User: The target is the cytochrome c oxidase copper chaperone from leotiomyceta. Where does this antibody Fv sit on it?

Target: MSWFFGSSKGAAEQTPAPAAAQSTSTEKPKPCCVCKTEKAARDDCMLFSKSDDPAQECKPLIEQYKACMAGYGFKV

Starting Fv: VH: QVQLQESGPGLVKPSQTLSLTCSFSGFSLTDSSYDPGWIRQPSGKGLEWLAYISQDDYTNYNPSLKSRLTISKDTSKNQVSLKITSVTAADTAVYFCARIQFGSADYWGQGTLVTVSS VL: DIQMTQSTSSLSASVGDRVTITCRASQRVDIRFAWYQQKPGKAVKLLIYYEAFLQSGVPSRFSGSGSGTDYTLTISSLQQEDFATYFCQQNLGNPWTFGQGTKLEIK

Co-folded model of the target and the binder:
């Protein structure tokens, strides 16, 4: 939760709702198009992990992505 | 509380081997989430990554220094060590140990100054 | 080696200012990017990792962003304790490299 509020990119990166920080719009965004930084961090950790248990190593990032998606109403 | 403390010789003569030790408290080096490592800052210069050692003693070294560096870990003492052979004045720096997660040093020691001088 | 360039070596500001510190990578490093704070006599602190993730215990006035090879650290309302030197870092290439630092001074 706190990571999402602290991002200088805002909640939606450089998406076209360009003049405004977004939380919820009149159009619900698609799952592909929100939480991109959180998804990239999870994917990077999982892809490049040298651990015997990548899911445990990457757990903080997996949970941050889940929390971000939950804020938009998506379960992952 | 996570704490990291460097211990080093202060003064080393050229051509000798510089040996550093870092003691960790507040977490265990057996925790596979974290890798210990070393960074230095020469006087008036930026930070320079030196080495880290991960689970099962996998090591990564700065390629420009690799032939002179040895990192080792003693999990029973919760310590990491660094040796730099054949030192010169260019090795004069503040040396930091660090704890690494996700390619970033989330905790650093206070640093220890090592001066290489005749 | 991937070079990290902080073109501004020193920046003056007042308490309450919004401050932006920039860093450019010599090639794309995507999210493999972090910001650190260094003060004399104190341990270096991680502020931002994975480009934009705020480290635990770091105030929410700090934020990170990036586009292409350009990265920024923003302090939304500068506090007295924020006067320090700030370093960027990439962890994509071997060796991992840091920028030269930007010293933030009181005006």
């Amino acid at each position: 939760m706190s990571w999402f509020f602290g991002s200088s990119k805002g909640a939606a990166e450089q998406t076209p709702a360009p003049a405004a920080a977004q939380s919820t719009s009149t159009e619900k965004p698609k799952p592909c198009c929100v939480c991109k930084t959180e998804k990239a961090a999870r994917d990077d950790c999982m892809l490049f992990s040298k651990s015997d248990d990548p899911a445990q190593e990457c757990k903080p990032l997996i949970e941050q992505y889940k929390a971000c998606m939950a804020g938009y109403g998506f379960k992952v | 509380q996570v704490q990291l403390q460097e211990s080093g010789p202060g003064l080393v003569k050229p051509s000798q081997t510089l040996s550093l030790t870092c003691s960790f408290s507040g977490f265990s080096l057996t925790d596979s989430s974290y890798d210990p490592g070393w960074i230095r800052q020469p006087s008036g210069k930026g930070l320079e990554w030196l080495a880290y050692i991960s689970q099962d003693d996998y090591t990564n070294y700065n390629p420009s220094l690799k032939s002179r560096l040895t990192i080792s870990k003693d999990t029973s003492k919760n310590q990491v060590s660094l040796k730099i052979t054949s030192v010169t004045a260019a090795d004069t720096a503040v040396y930091f140990c660090a704890r690494i997660q996700f390619g970033s040093a989330d905790y650093w020691g206070q640093g220890t100054l090592v001066t290489v001088s005749s | 080696d991937i070079q990290m360039t902080q073109s501004t070596s020193s920046l003056s500001a007042s308490v309450g200012d919004r401050v932006t510190i920039t860093c450019r990578a010599s090639q794309r490093v995507d999210i493999r990017f972090a910001w650190y704070q260094q003060k004399p006599g104190k341990a270096v602190k991680l502020l931002i990792y994975y480009e934009a993730f705020l480290q635990s215990g770091v105030p929410s006035r700090f934020s990170g962003s990036g586009s292409g090879t350009d990265y920024t650290l923003t302090i939304s309302s500068l506090q007295q304790e924020d006067f320090a030197t700030y370093f960027c870092q990439q962890n994509l290439g071997n060796p991992w490299t840091f920028g030269q630092g930007t010293k933030l001074e009181i005006k």

Advisor: The site is mostly helical, covering target residues from T37 to F48 and from Q56 to Q64, with K50, S51 and D53 in the loop between. Every structure and outcome here is computed, not measured. HC and LC mark the binder's heavy and light chains, each numbered sequentially.

At the start, LC Y50 lies against target A41, D44 and L61 and hydrogen-bonds to D44, which also forms a salt bridge with LC R32. LC I31 and LC F53 cover nearby helical surface, while HC F102 rests on target C45, P60 and L61. This design is the first reference, the running best used for comparison.

User: What does LC Y50M do?

Advisor: It scores below the reference. Methionine lacks the ring and hydroxyl with which this CDR-L2 tyrosine meets target D44. That loss may be the cause, though the variant has no reliable pose.

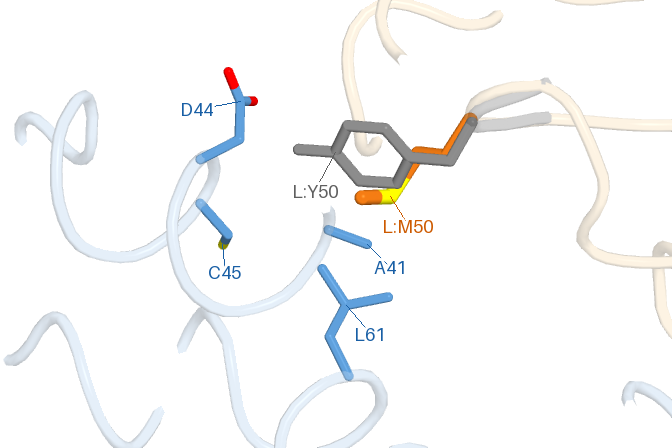
LC Y50M, with the old side chain gray, the new one orange, and target A41, D44, C45 and L61 blue. These views use one predicted model apiece and draw its polar contacts as dashes; the text goes by what most predictions agree on, which may be fewer bonds.

User: And HC Q101N with LC F53R?

Advisor: The design ranks worse. HC Q101 in CDR-H3 only grazes target E57, whereas LC F53 in CDR-L2 covers target T37, E38, A41, L61 and Q64. Arginine may suit that partly nonpolar patch poorly, but the new contacts are uncertain and neither substitution is isolated.

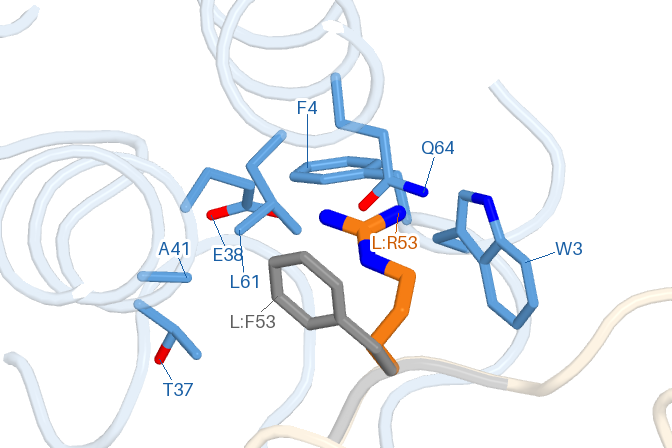
LC F53R beside target T37, E38, A41, L61 and Q64.

User: What about HC Y58Q with LC R32D?

Advisor: Predicted affinity falls. HC Y58 in CDR-H2 hardly reaches target K50, while LC R32 in CDR-L1 pairs with target D44 and leans on F48. Aspartate would replace that salt bridge with like charges, a plausible cause that this double substitution, lacking a dependable pose, cannot establish.

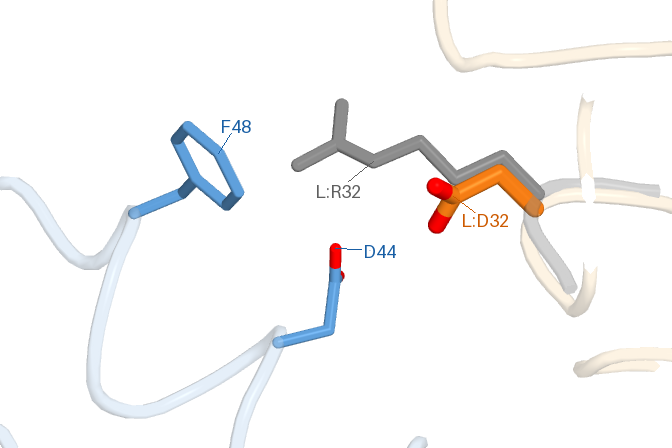
LC R32D beside target D44 and F48.

User: How does HC D56N fare?

Advisor: It outperforms the reference in silico and replaces it. The CDR-H2 aspartate has no stable target contact, but asparagine rests against target S51. The pose shifts, and HC Y58 settles onto target K50. A neutral amide may be easier than a charge to accommodate beside this loop.

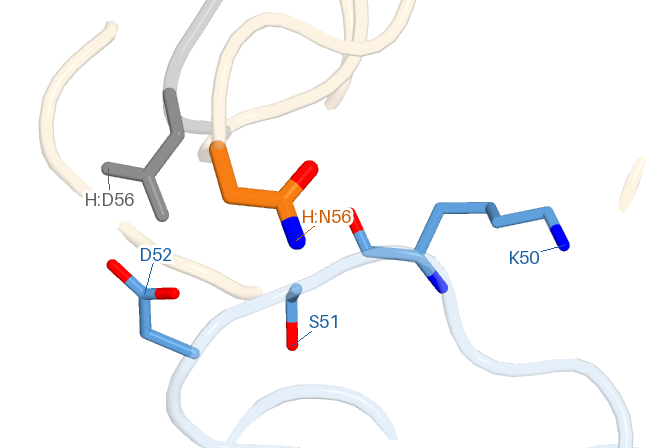
HC D56N beside target K50, S51 and D52.

User: What happens with LC F53Y?

Advisor: It ranks far worse. Tyrosine adds only a hydroxyl to the ring lying between target T37 and Q64, which suggests little tolerance for extra length or polarity at its tip. The variant cannot be placed well enough to check this.

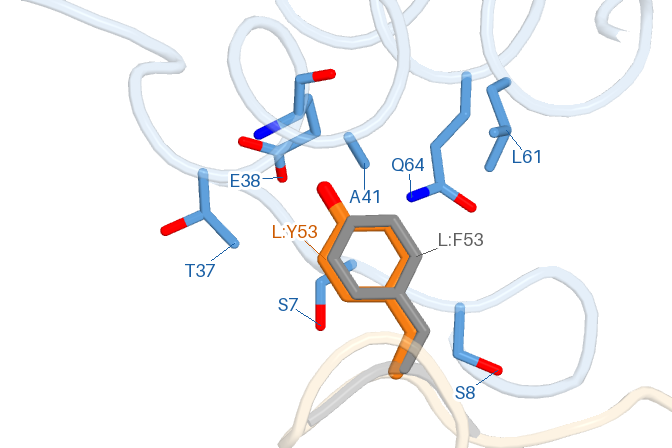
LC F53Y beside target T37, E38, A41, L61 and Q64.

User: And HC S54D with LC R32T?

Advisor: This design is far inferior by the score. In the reference, HC S54 in CDR-H2 touches target K50 and hydrogen-bonds to its backbone. Aspartate could disrupt that bond, and threonine cannot keep the LC R32 salt bridge to target D44. Either may matter, and the new pose is unresolved.

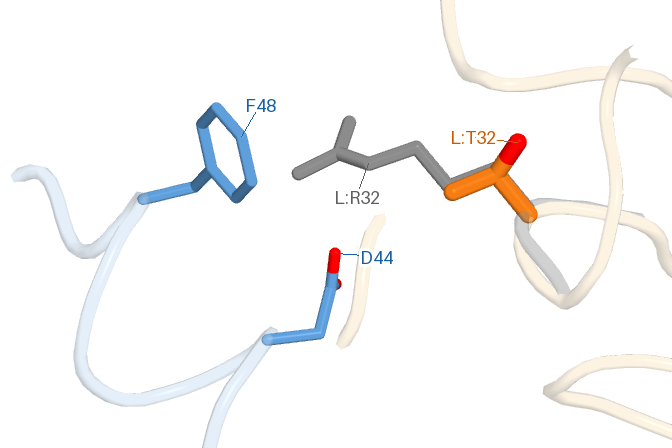
LC R32T beside target D44 and F48.

User: What does LC I31K do?

Advisor: Predicted affinity falls sharply. This CDR-L1 isoleucine covers target A40 and A41, whose methyl groups offer nothing to balance a lysine's charge. The mismatch is an inference, since no trustworthy pose emerges.

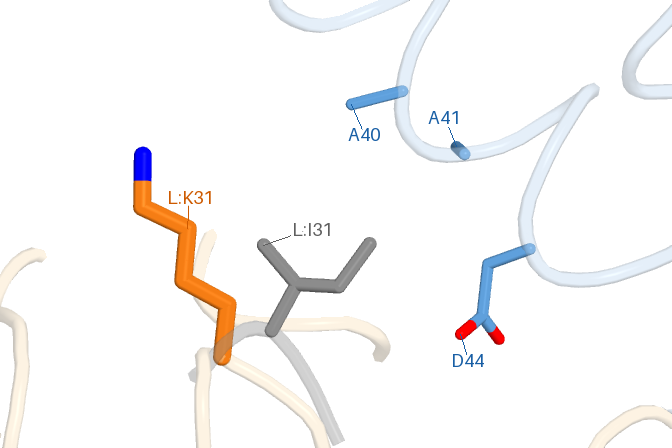
LC I31K beside target A40, A41 and D44.

User: How about HC Y58S with LC F53L?

Advisor: The design scores far above the reference, and both substitutions carry forward. The pose shifts, and HC S58 gives up the tyrosine's contact with target K50. LC L53 keeps target T37, E38 and Q64 but leaves A41 and L61. Smaller side chains may let the Fv seat better, though the contacts alone do not explain the gain and neither substitution can take sole credit.

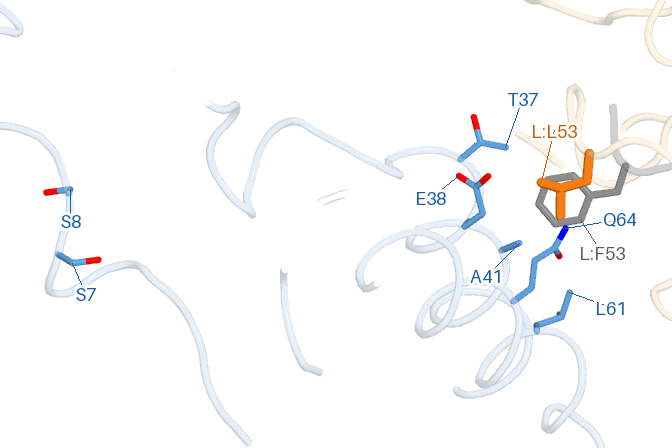
LC F53L beside target T37, E38, A41, L61 and Q64.

User: What happens with LC I31M?

Advisor: It underperforms heavily in silico. Methionine still covers target A40 and A41. Elsewhere, LC Y49 gains a hydrogen bond to target Q64, and LC R32 loses touch with target F48. Given the lysine result too, the alanines may prefer a compact, branched partner to a long, flexible one.

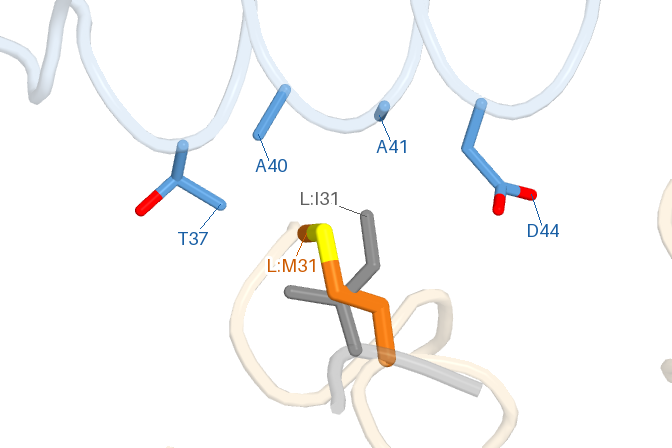
LC I31M beside target T37, A40, A41 and D44.

User: And LC Y50G?

Advisor: It scores far below the reference. Removing the side chain loses the packing against target A41, D44 and L61, along with the hydrogen bond. The Fv adopts a different pose, with glycine just brushing target L47, so the tyrosine probably helps fix its orientation.

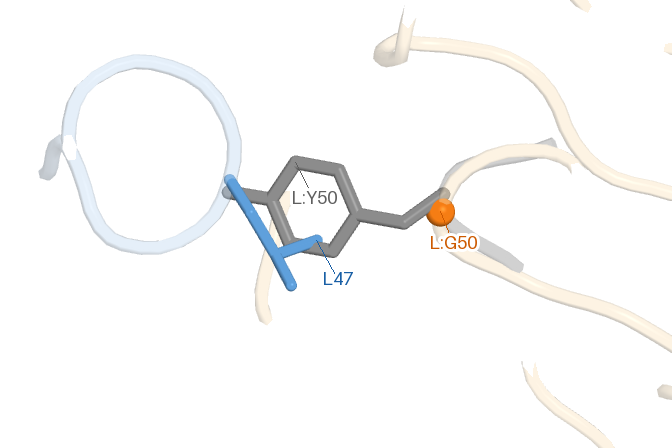
LC Y50G with target L47.

User: How does LC Y50M fare on the current reference?

Advisor: It ranks far worse. Methionine retains target A41 and L61 but loses both packing and hydrogen bonding with D44. LC I31 now touches that aspartate, apparently without making up for the tyrosine.

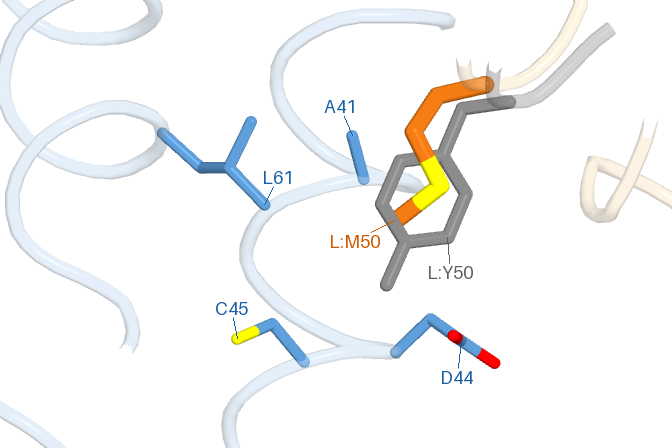
LC Y50M beside target A41, D44, C45 and L61.

User: What about LC I31T/A52K?

Advisor: Predicted affinity falls steeply. Threonine puts a smaller, more polar group where isoleucine covers target A40 and A41. Lysine adds bulk and charge in CDR-L2, where alanine only skims target T37. Their effects cannot be separated, and the binder's placement is uncertain.

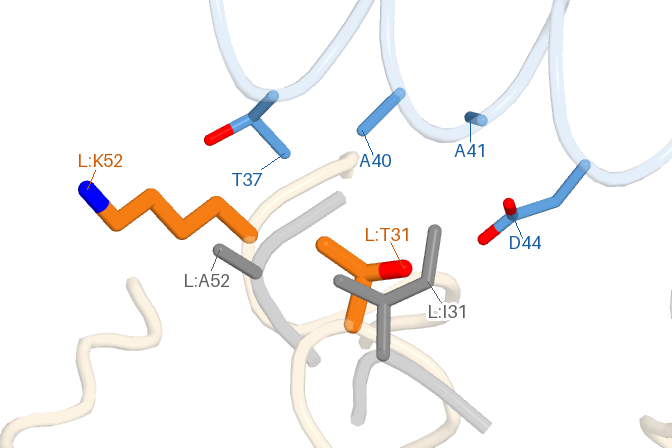
LC I31T/A52K beside target T37, A40, A41 and D44.

User: What does LC L53W do?

Advisor: It is far inferior by the score. Tryptophan keeps the leucine's partners and adds target A41 and L61. The pose shifts, bringing HC S54 against target K50, while HC N56 and HC N60 form hydrogen bonds with that residue. These added contacts do not explain the drop, but the bulky ring may force a less favorable seating.

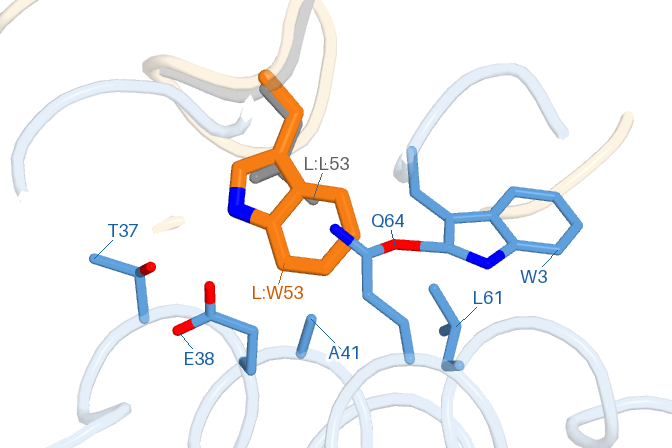
LC L53W beside target T37, E38, A41, L61 and Q64.

User: And HC N60D with LC Y50F?

Advisor: The design ranks much worse. Phenylalanine preserves packing against target A41, D44 and L61 but cannot hydrogen-bond to D44. In CDR-H2, HC N60D adds a charge and loses a faint contact with target K50. The missing hydroxyl fits the other LC Y50 results, although the HC substitution may contribute.

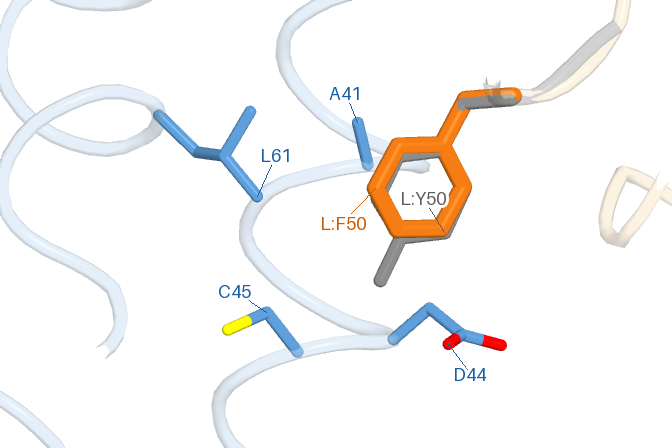
LC Y50F beside target A41, D44, C45 and L61.

User: How about HC S33Y/Q55S?

Advisor: Predicted affinity rises, making this the reference. HC S33 in CDR-H1 has no lasting target contact, whereas tyrosine reaches target Q56 and E57. In CDR-H2, serine trades the glutamine's packing against target S51 for a hydrogen bond to its backbone. LC A52 also settles onto target T37. Both the longer reach and the new bond may help, in unknown shares.

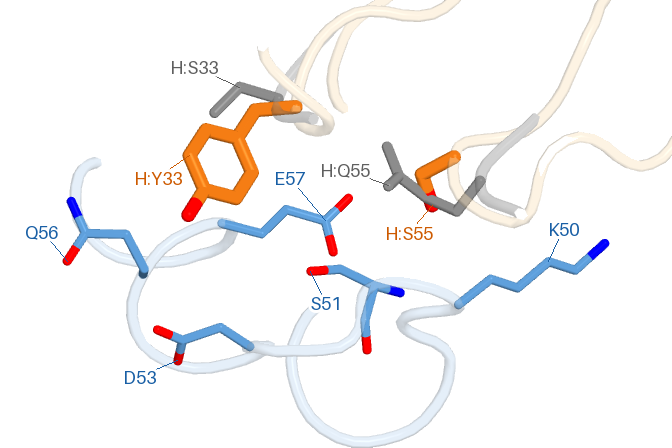
HC S33Y/Q55S beside target K50, S51, D53, Q56 and E57.

User: Which design is best overall?

Advisor: The one carrying HC S33Y/Q55S/D56N/Y58S and LC F53L. It ranks far better than the start, and its interface is confidently predicted.

Final Fv: VH: QVQLQESGPGLVKPSQTLSLTCSFSGFSLTDSYYDPGWIRQPSGKGLEWLAYISSNDSTNYNPSLKSRLTISKDTSKNQVSLKITSVTAADTAVYFCARIQFGSADYWGQGTLVTVSS VL: DIQMTQSTSSLSASVGDRVTITCRASQRVDIRFAWYQQKPGKAVKLLIYYEALLQSGVPSRFSGSGSGTDYTLTISSLQQEDFATYFCQQNLGNPWTFGQGTKLEIK

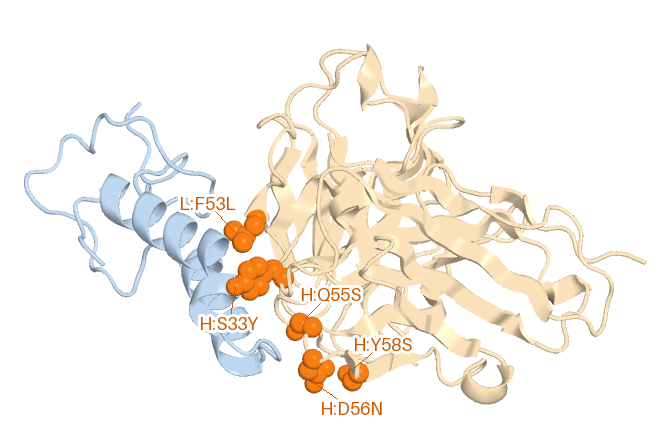
The final complex, with the target pale blue, the binder pale orange and side chains that differ from the start as orange spheres.

User: What does this target want from a binder?

Advisor: The predictions favor a core around target D44, with LC Y50 supplying a ring and a hydrogen bond and LC R32 a positive charge. Beside it, they favor branched, nonpolar side chains: LC I31 over target A40 and A41, and LC L53, alongside HC S58, in the best design, where the leucine meets target T37, E38 and Q64. HC F102 covers target C45, P60 and L61, though no substitution tests it.

At the target loop, they favor small, neutral, polar residues, with HC S55 bonding to the S51 backbone and HC N56 ending up against K50. An aromatic HC Y33, seen only together with HC S55, extends the interface to target Q56 and E57.

They disfavor removing either polar partner of target D44, long or polar replacements for LC I31, and bulky side chains at LC position 53, even ones that touch more of the target.